# Side-chain replacements in a nanobody against a Hanseniaspora Cx9C protein

The target was an IMS import disulfide relay-system CHCH-CHCH-like Cx9C domain-containing protein from Hanseniaspora, possibly a single domain of it. Its site was largely helical, mixing hydrophobic and polar side chains. All structures and binding effects came from computational prediction, not laboratory testing.

Target sequence: MSQQYSNDQDNFLNDLISNEILKNCSKENMALQQCVSINQLYKTGNNGKCVDEHIKYNDCVKNIKSIQGIMNNCKNLLQNYQSCIMTKQQEYFNETDEKEKKQKQLDASKVCFKELNELRECSIKQLK

Starting nanobody: EVQLVESGGGLVQAGGSLRLSCVASGIDLFYSRIAWYRQPPGNERDWVATIKGTKASYADSVKGRFTVSRDNAKNTLYLQMNSLEPEDTATYYCWDERFLIWGQGTLVTVSS

Predicted complex (target, then binder):
């Protein structure tokens, strides 16, 4: 199967975290989403509404054992990945030639592949 | 609790540059999807840029002039704004797409 490649691996932790939140905090997430929509916070900014919904959602997410496991047991692998990404972002930030900037952005999605895979393997173990 | 705080706004002449910061507390920005928005006076908030993983995306109106980056050790997102124009005058906000919360905003005024 020909694949749409490169960005899927950058999204791994975001997708994993989103899935764990849906599994463990779907009611809190839904309540927050509904409150934010009804009160139009996307448009008005924070207007003092939905404070309780934010608190309940944040408390629920903080207590998800799989996410805690990743932060506690995969710490060094997370640091390795974050360091690799930060280095590549700094190279991109410092580039002033638009053609070179586009090329560096494409190359960055490949360079931290090893670090991401190691973090992925550790993170998957925390789901069990 | 989740909190985002923007800073770095101010008055700058057209053609100038500013760098904005968005500092997060209560969450790790690595696990979040954070975007920059701006709200010109009397208008609605417009999307400016998003960073996710190693990839940045930009609104057409700012491409080539603005650059997002982050420093995970400081839990901070940056917006570098170059070649500023008067239409860039706005309050700039960071927005957390996962926790659905805005920062308080930082005002940028670009004079002719």
């Amino acid at each position: 199967m020909s694949q749409q490649y490169s960005n899927d691996q950058d999204n791994f932790l975001n997708d994993l975290i989103s899935n764990e939140i849906l599994k463990n905090c779907s009611k809190e997430n839904m309540a927050l989403q509904q409150c934010v929509s009804i009160n139009q916070l996307y448009k008005t900014g924070n207007n003092g509404k939905c404070v309780d919904e934010h608190i309940k959602y944040n408390d629920c997410v903080k207590n998800i054992k799989s996410i805690q496991g990743i932060m506690n047991n995969c710490k060094n692998l997370l640091q390795n990945y974050q360091s690799c990404i930060m280095t590549k972002q700094q190279e991109y930030f410092n580039e002033t030639d638009e053609k070179e900037k586009k090329q560096k952005q494409l190359d960055a999605s490949k360079v931290c592949f090893k670090e991401l895979n190691e973090l992925r393997e550790c993170s998957i173990k925390q789901l069990k | 609790e989740v909190q985002l705080v923007e800073s770095g706004g101010g008055l700058v002449q057209a053609g100038g540059s500013l760098r904005l910061s968005c500092v997060a507390s209560g969450i790790d920005l690595f696990y979040s999807r954070i975007a920059w928005y701006r709200q010109p006076p009397g208008n609605e908030r417009d999307w400016v840029a998003t960073i996710k993983g190693t990839k940045a995306s930009y609104a057409d109106s700012v491409k080539g002039r603005f650059t997002v980056s982050r420093d995970n050790a400081k839990n901070t997102l940056y917006l570098q704004m170059n070649s500023l124009e008067p239409e860039d005058t706005a309050t700039y906000y960071c927005w957390d797409e996962r926790f659905l919360i805005w920062g308080q905003g930082t005002l940028v005024t670009v004079s002719s």

Numbering was sequential along each chain rather than following an antibody scheme. Each design was compared with the parent sequence, the best found up to that point.

1. G to R at position 53 was combined with Y to W at position 58, both CDR2 positions without steady target contact. With these replacements, predicted binding fell sharply. No reliable pose emerged, and neither enlargement could be blamed individually.

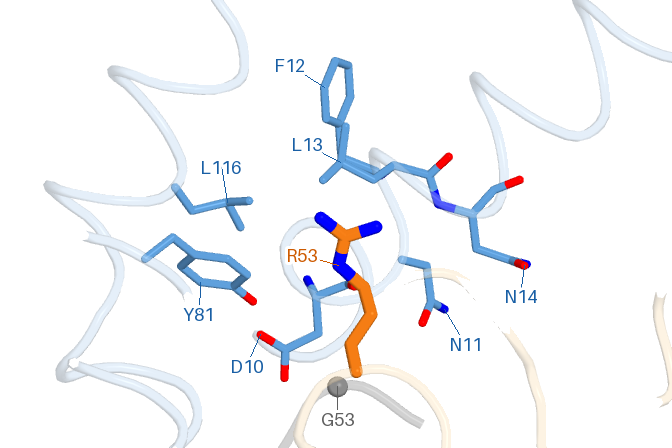
G to R at position 53, laid onto the parent's pose near target D10, L13 and Y81, with the old side chain gray, the new orange and target residues blue. Dashes in these pictures mark polar contacts in a single prediction; the text goes by what most predictions agree on, which may be fewer bonds.

2. R to Q at position 98 replaced a CDR3 arginine that hydrogen-bonded to target N14 and S18 and lay against I17 and I21. This sequence was predicted to bind more loosely. Its placement was uncertain; shorter, neutral glutamine probably could not reproduce arginine's combination of packing and hydrogen bonding.

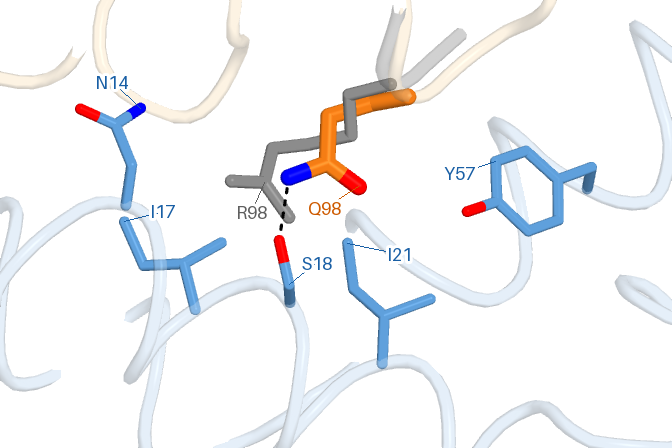
R to Q at position 98, beside target N14, I17, S18 and I21.

3. K to Y at position 52 changed a CDR2 residue that only grazed target N11 and N14. Modelling placed it far below the parent sequence. No dependable pose was found, and lysine's sparse contacts did not explain the drop.

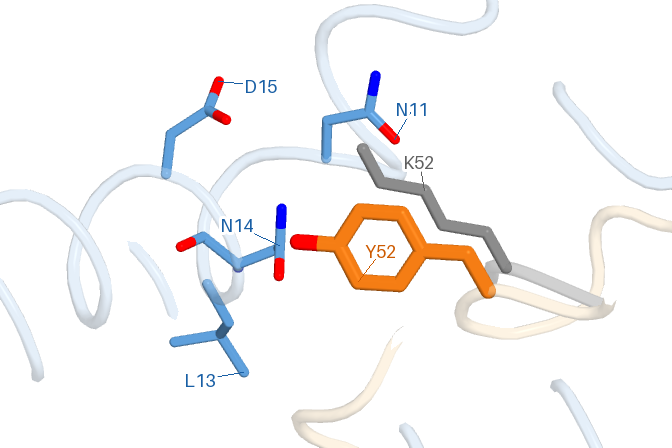
K to Y at position 52, laid onto the parent's pose near target N11 and N14.

4. G to I at position 53 added a branched hydrophobic side chain where glycine had no steady contact. Predicted binding went up, and this became the parent sequence. I53 packed against target D10, L13, Y81 and Q82, and its backbone hydrogen-bonded to Q82. The backbones of binder T54 and K55 gained hydrogen bonds to target D10. Isoleucine probably filled vacant space and steadied CDR2.

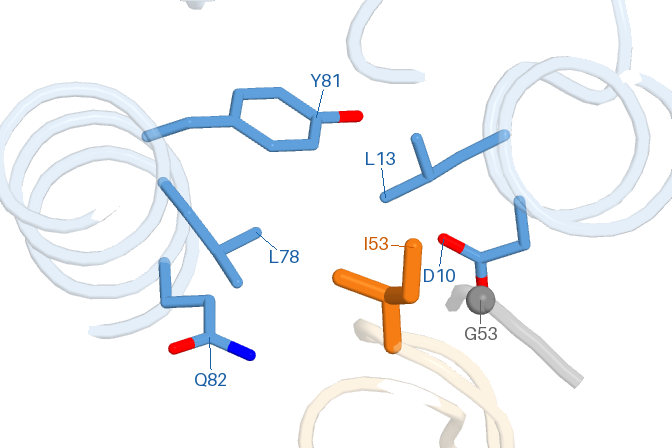
G to I at position 53, among target D10, L13, Y81 and Q82.

5. F to Y at position 30 added a hydroxyl to a CDR1 ring resting on target M71 and L78. The sequence was expected to bind more loosely. Y30 kept both contacts, reached target K75 and hydrogen-bonded to Q79, while binder I53 lost target Y81. The contacts did not clearly explain the decline.

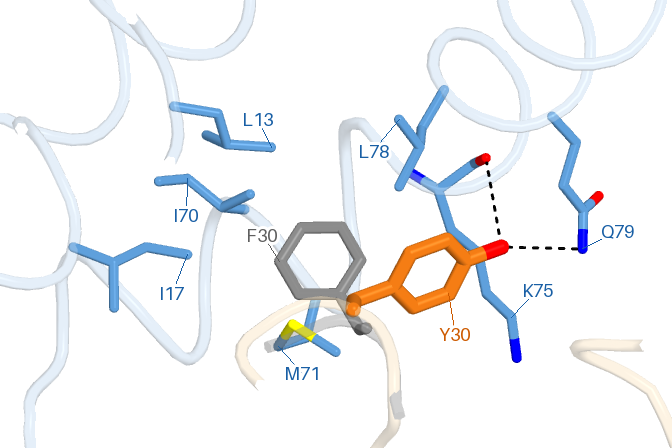
F to Y at position 30, near target M71, K75, L78 and Q79.

6. F to H at position 99 accompanied L to A at position 100 in CDR3. F99 had packed against target Y57 and N58, and L100 against L32, Q33 and V36; both backbones hydrogen-bonded to target H54. The pair was computed to rank below the parent sequence. The pose shifted and both backbone bonds disappeared, although H99 hydrogen-bonded to target N58 and A100 touched V36 and L41. Reduced hydrophobic bulk at either position may have unseated the loop.

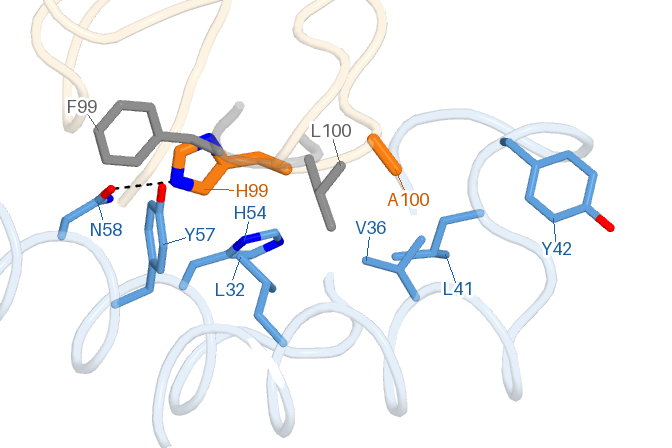
F to H at position 99 and L to A at position 100, near target V36, H54 and Y57.

7. I to M at position 27 was paired with Y to Q at position 31 in CDR1. I27 had brushed target N58, and Y31 had rested on target I17. Predicted binding stayed about the same, and the parent sequence was retained. Neither new residue made steady contact, suggesting that the old contacts were dispensable in this combination.

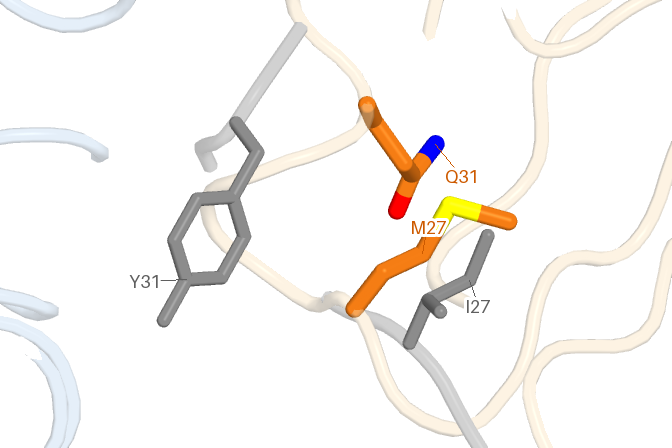
Y to Q at position 31 and I to M at position 27, with the old binder laid onto the new pose and no target residue close enough to draw.

8. I to Y at position 53 replaced the side chain lodged among target D10, L13, Y81 and Q82. This sequence was predicted to bind far more loosely. It had no reliable pose, perhaps because the space that accepted isoleucine could not accommodate a long, rigid aromatic group.

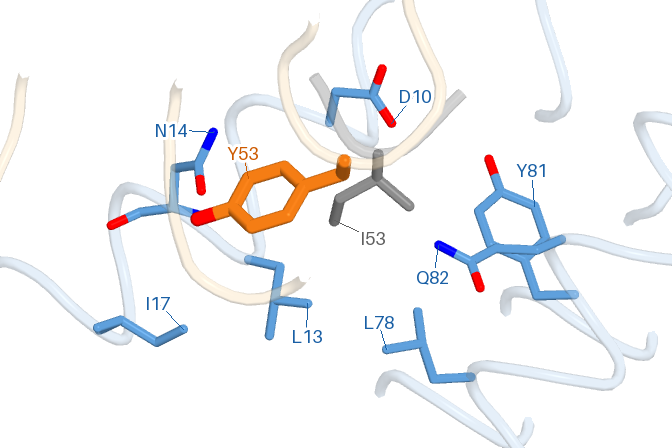
I to Y at position 53, laid onto the parent's pose near target L13, Y81 and Q82.

9. Y to S at position 31 shortened the residue touching target I17. Modelling ranked it far below the parent sequence, without a settled pose. Because glutamine had been tolerated in design 7, losing the ring alone seemed an insufficient explanation; serine may have been too small to support the loop.

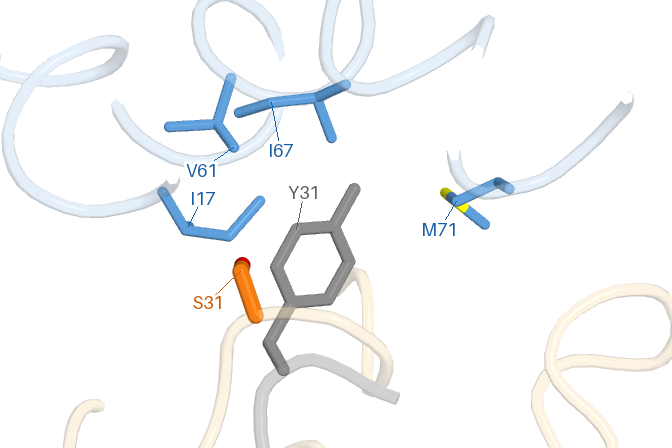
Y to S at position 31, near target I17 and M71.

10. G to T at position 26 was combined with R to L at position 98. G26, in CDR1, had skimmed target N58 and K62, while R98 engaged target N14, I17, S18 and I21 and made a backbone hydrogen bond to Y57. Predicted binding dropped steeply, and placement became uncertain. Losing glycine's flexibility or arginine's polar tip could have contributed.

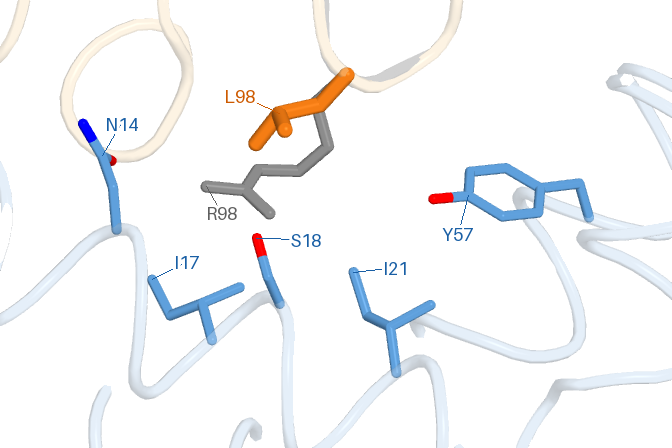
R to L at position 98, laid onto the parent's pose near target N14, I17 and S18.

11. L to E at position 100 introduced a charge where leucine packed against target L32, Q33 and V36. The sequence was expected to bind much more loosely. No credible pose resulted, consistent with the cost of burying a carboxylate against a largely hydrophobic patch.

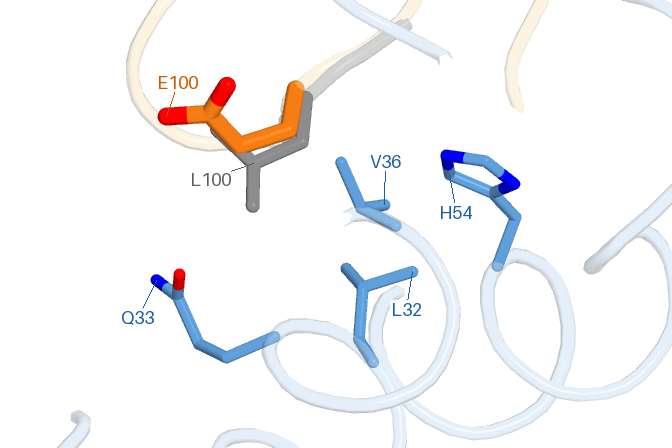
L to E at position 100, laid onto the parent's pose near target L32, Q33 and V36.

12. K to R at position 52 accompanied R to L at position 98. K52 had hydrogen-bonded to target N11, and R98 to target N14, S18 and Y57. The prediction placed this pair below the parent sequence. R52 preserved its bond, whereas L98 kept only packing against target I21 and the backbone bond to Y57. The lost polar contacts were the likelier cause, although the replacements were not separated.

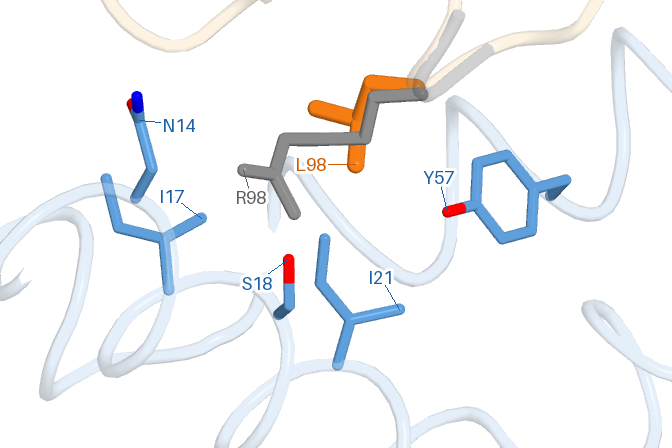
R to L at position 98, beside target N14, S18, I21 and Y57.

13. Y to F at position 58, which lacked steady contact, was paired with R to K at position 98, which faced target N14 and S18. Predicted binding went down sharply, with no trustworthy pose. Lysine preserved the charge but not arginine's forked hydrogen-bonding group, a possible cause that could not be separated from the change at position 58.

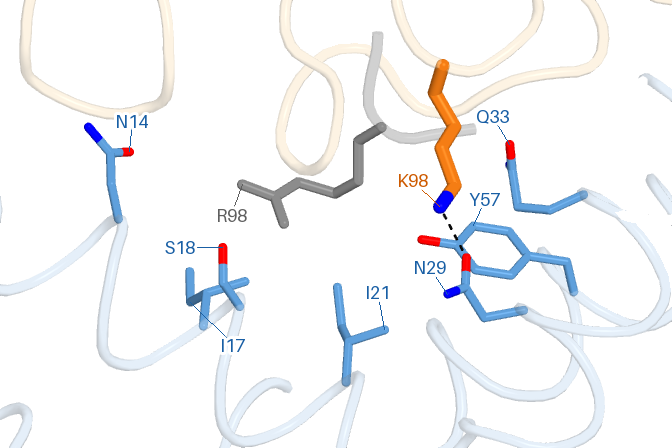
R to K at position 98, near target N14, S18 and Y57.

14. F to M at position 30 exchanged the ring on target M71 and L78 for a flexible hydrophobic chain. This sequence was predicted to bind more tightly and became the parent sequence. M30 packed against target K75, L78, Q79 and Q82, and binder Y31 gained target L13 and L78, although binder R98 lost hydrogen bonds to target S18 and the N14 backbone. Methionine probably conformed to the helix better than either ring.

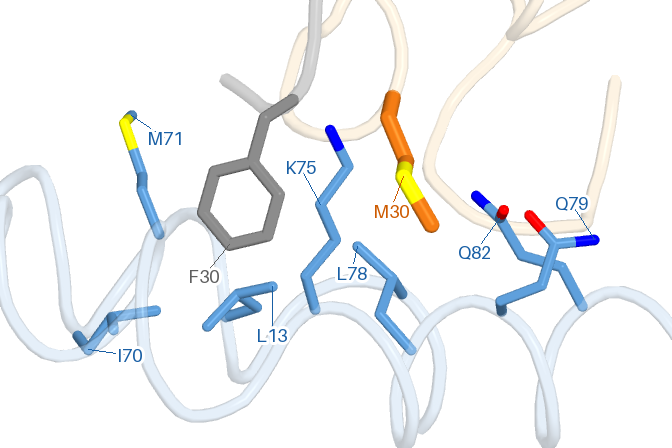
F to M at position 30, against target K75, L78, Q79 and Q82.

15. D to N at position 28 was combined with Y to I at position 31 in CDR1. D28 had formed a salt bridge with target K75; Y31 had packed against target L13, I70, M71 and L78 and hydrogen-bonded to the M71 backbone. Modelling placed the pair above the parent sequence, and both replacements were carried forward. N28 touched target M71, and I31 touched I17 and M71. Binder G26 gained a backbone hydrogen bond to target K62, and binder R98 regained its bond to the target N14 backbone. Better loop seating may have outweighed the lost salt bridge, but neither replacement could be credited alone.

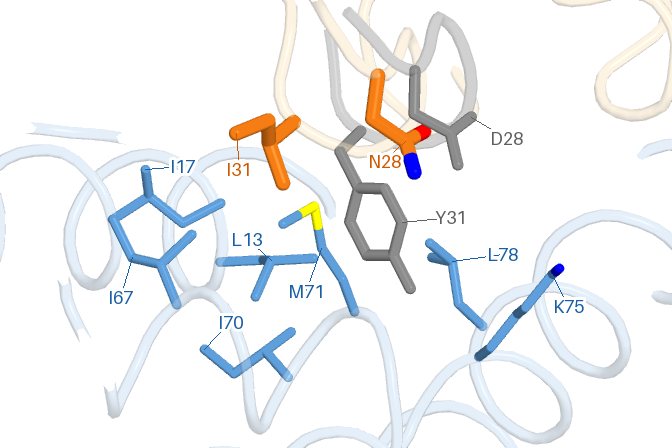
Y to I at position 31 and D to N at position 28, near target I17, M71 and K75.

16. R to D at position 98 reversed the charge of the residue spanning target N14, I17, S18 and I21. Predicted binding fell heavily. The pose shifted, D98 retained only the backbone bond to target Y57, and CDR2 lost several contacts with target D10. Aspartate probably lacked both the reach and the hydrogen-bond donors needed there.

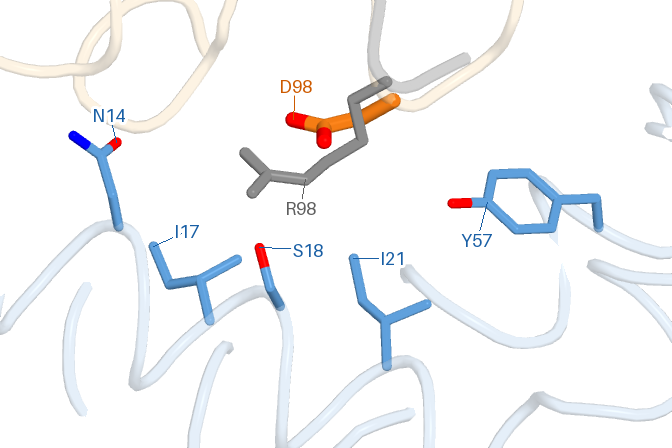
R to D at position 98, near target N14, S18 and Y57.

17. M to Q at position 30 accompanied I to D at position 53. M30 had packed against target K75 and L78, and I53 against target D10, L13 and Q82. The sequence was computed to bind far more loosely. In a shifted pose, Q30 had no steady contact and D53 only grazed target D10. Lost hydrophobic packing at either position, or repulsion between the aspartates, was a plausible cause.

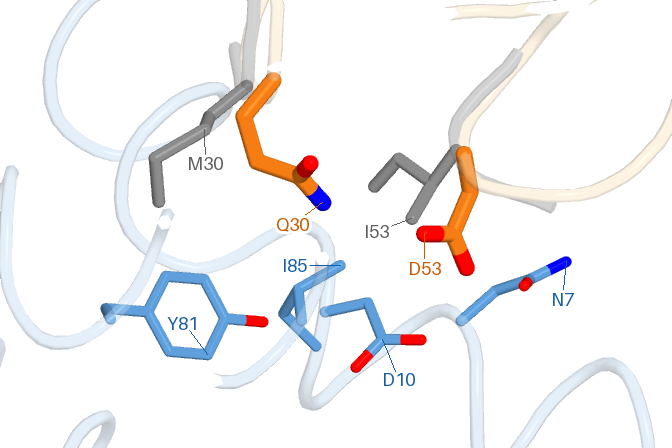
I to D at position 53 and M to Q at position 30, with the old binder laid onto the new pose near target D10, Y81 and I85.

18. M to Y at position 30 was paired with L to V at position 100. M30 had touched target K75 and L78, and L100 target L32, Q33 and V36. The prediction ranked the pair far below the parent sequence. Y30 packed against target M71 and L78; V100 kept V36 and the backbone bond to H54 but lost L32 and Q33. Valine's shorter reach may have compounded the disadvantage tyrosine showed in design 5.

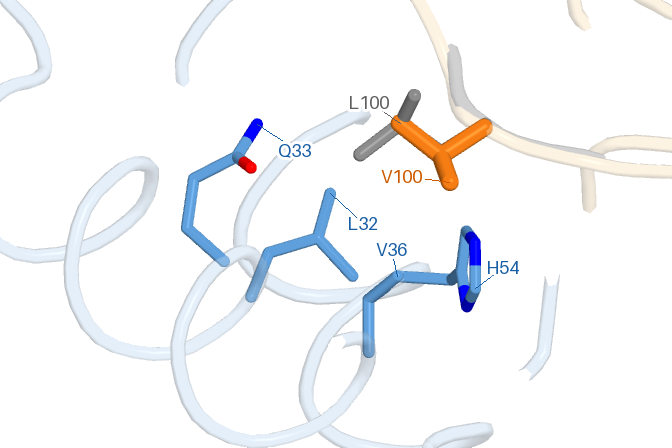
L to V at position 100, near target L32, Q33, V36 and H54.

Design 15 was the best overall, carrying N28, M30, I31 and I53. It was predicted to bind far better than the starting nanobody, with a confidently modelled interface.

Final sequence: EVQLVESGGGLVQAGGSLRLSCVASGINLMISRIAWYRQPPGNERDWVATIKITKASYADSVKGRFTVSRDNAKNTLYLQMNSLEPEDTATYYCWDERFLIWGQGTLVTVSS

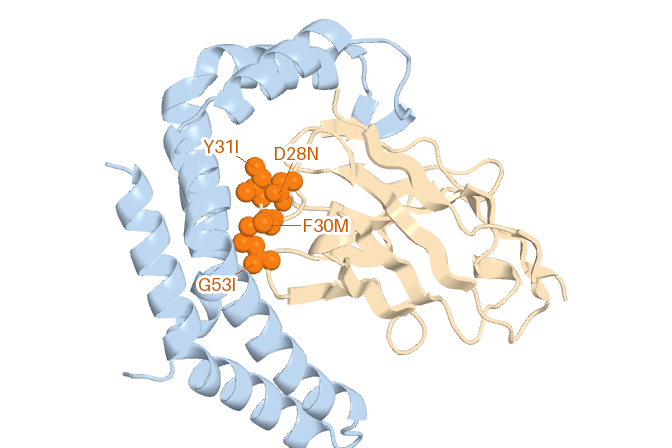
The final complex, with the target pale blue, the binder pale orange and side chains differing from the start as orange spheres.

The predictions favored medium-sized hydrophobic side chains in CDR1 and CDR2: isoleucine at binder position 53 against target L13 and Q82, and methionine at position 30 against target K75 and L78. I31, facing target I17 and M71, was favored together with N28. In CDR3, they favored keeping R98 for its reach and hydrogen bonds to target N14 and S18, F99 against target Y57, and L100 against target L32 and V36. Binder T54, bonded to target D10, and framework W102, against target Y42, also supported the modelled interface but were never varied.

The predictions disfavored tyrosine at binder positions 30, 52 and 53, serine at 31, glutamate at 100 and every design that replaced R98. Charged residues at 53 and smaller residues at 100 also ranked poorly, though only in paired replacements. Overall, side-chain fit appeared to matter more than added contacts.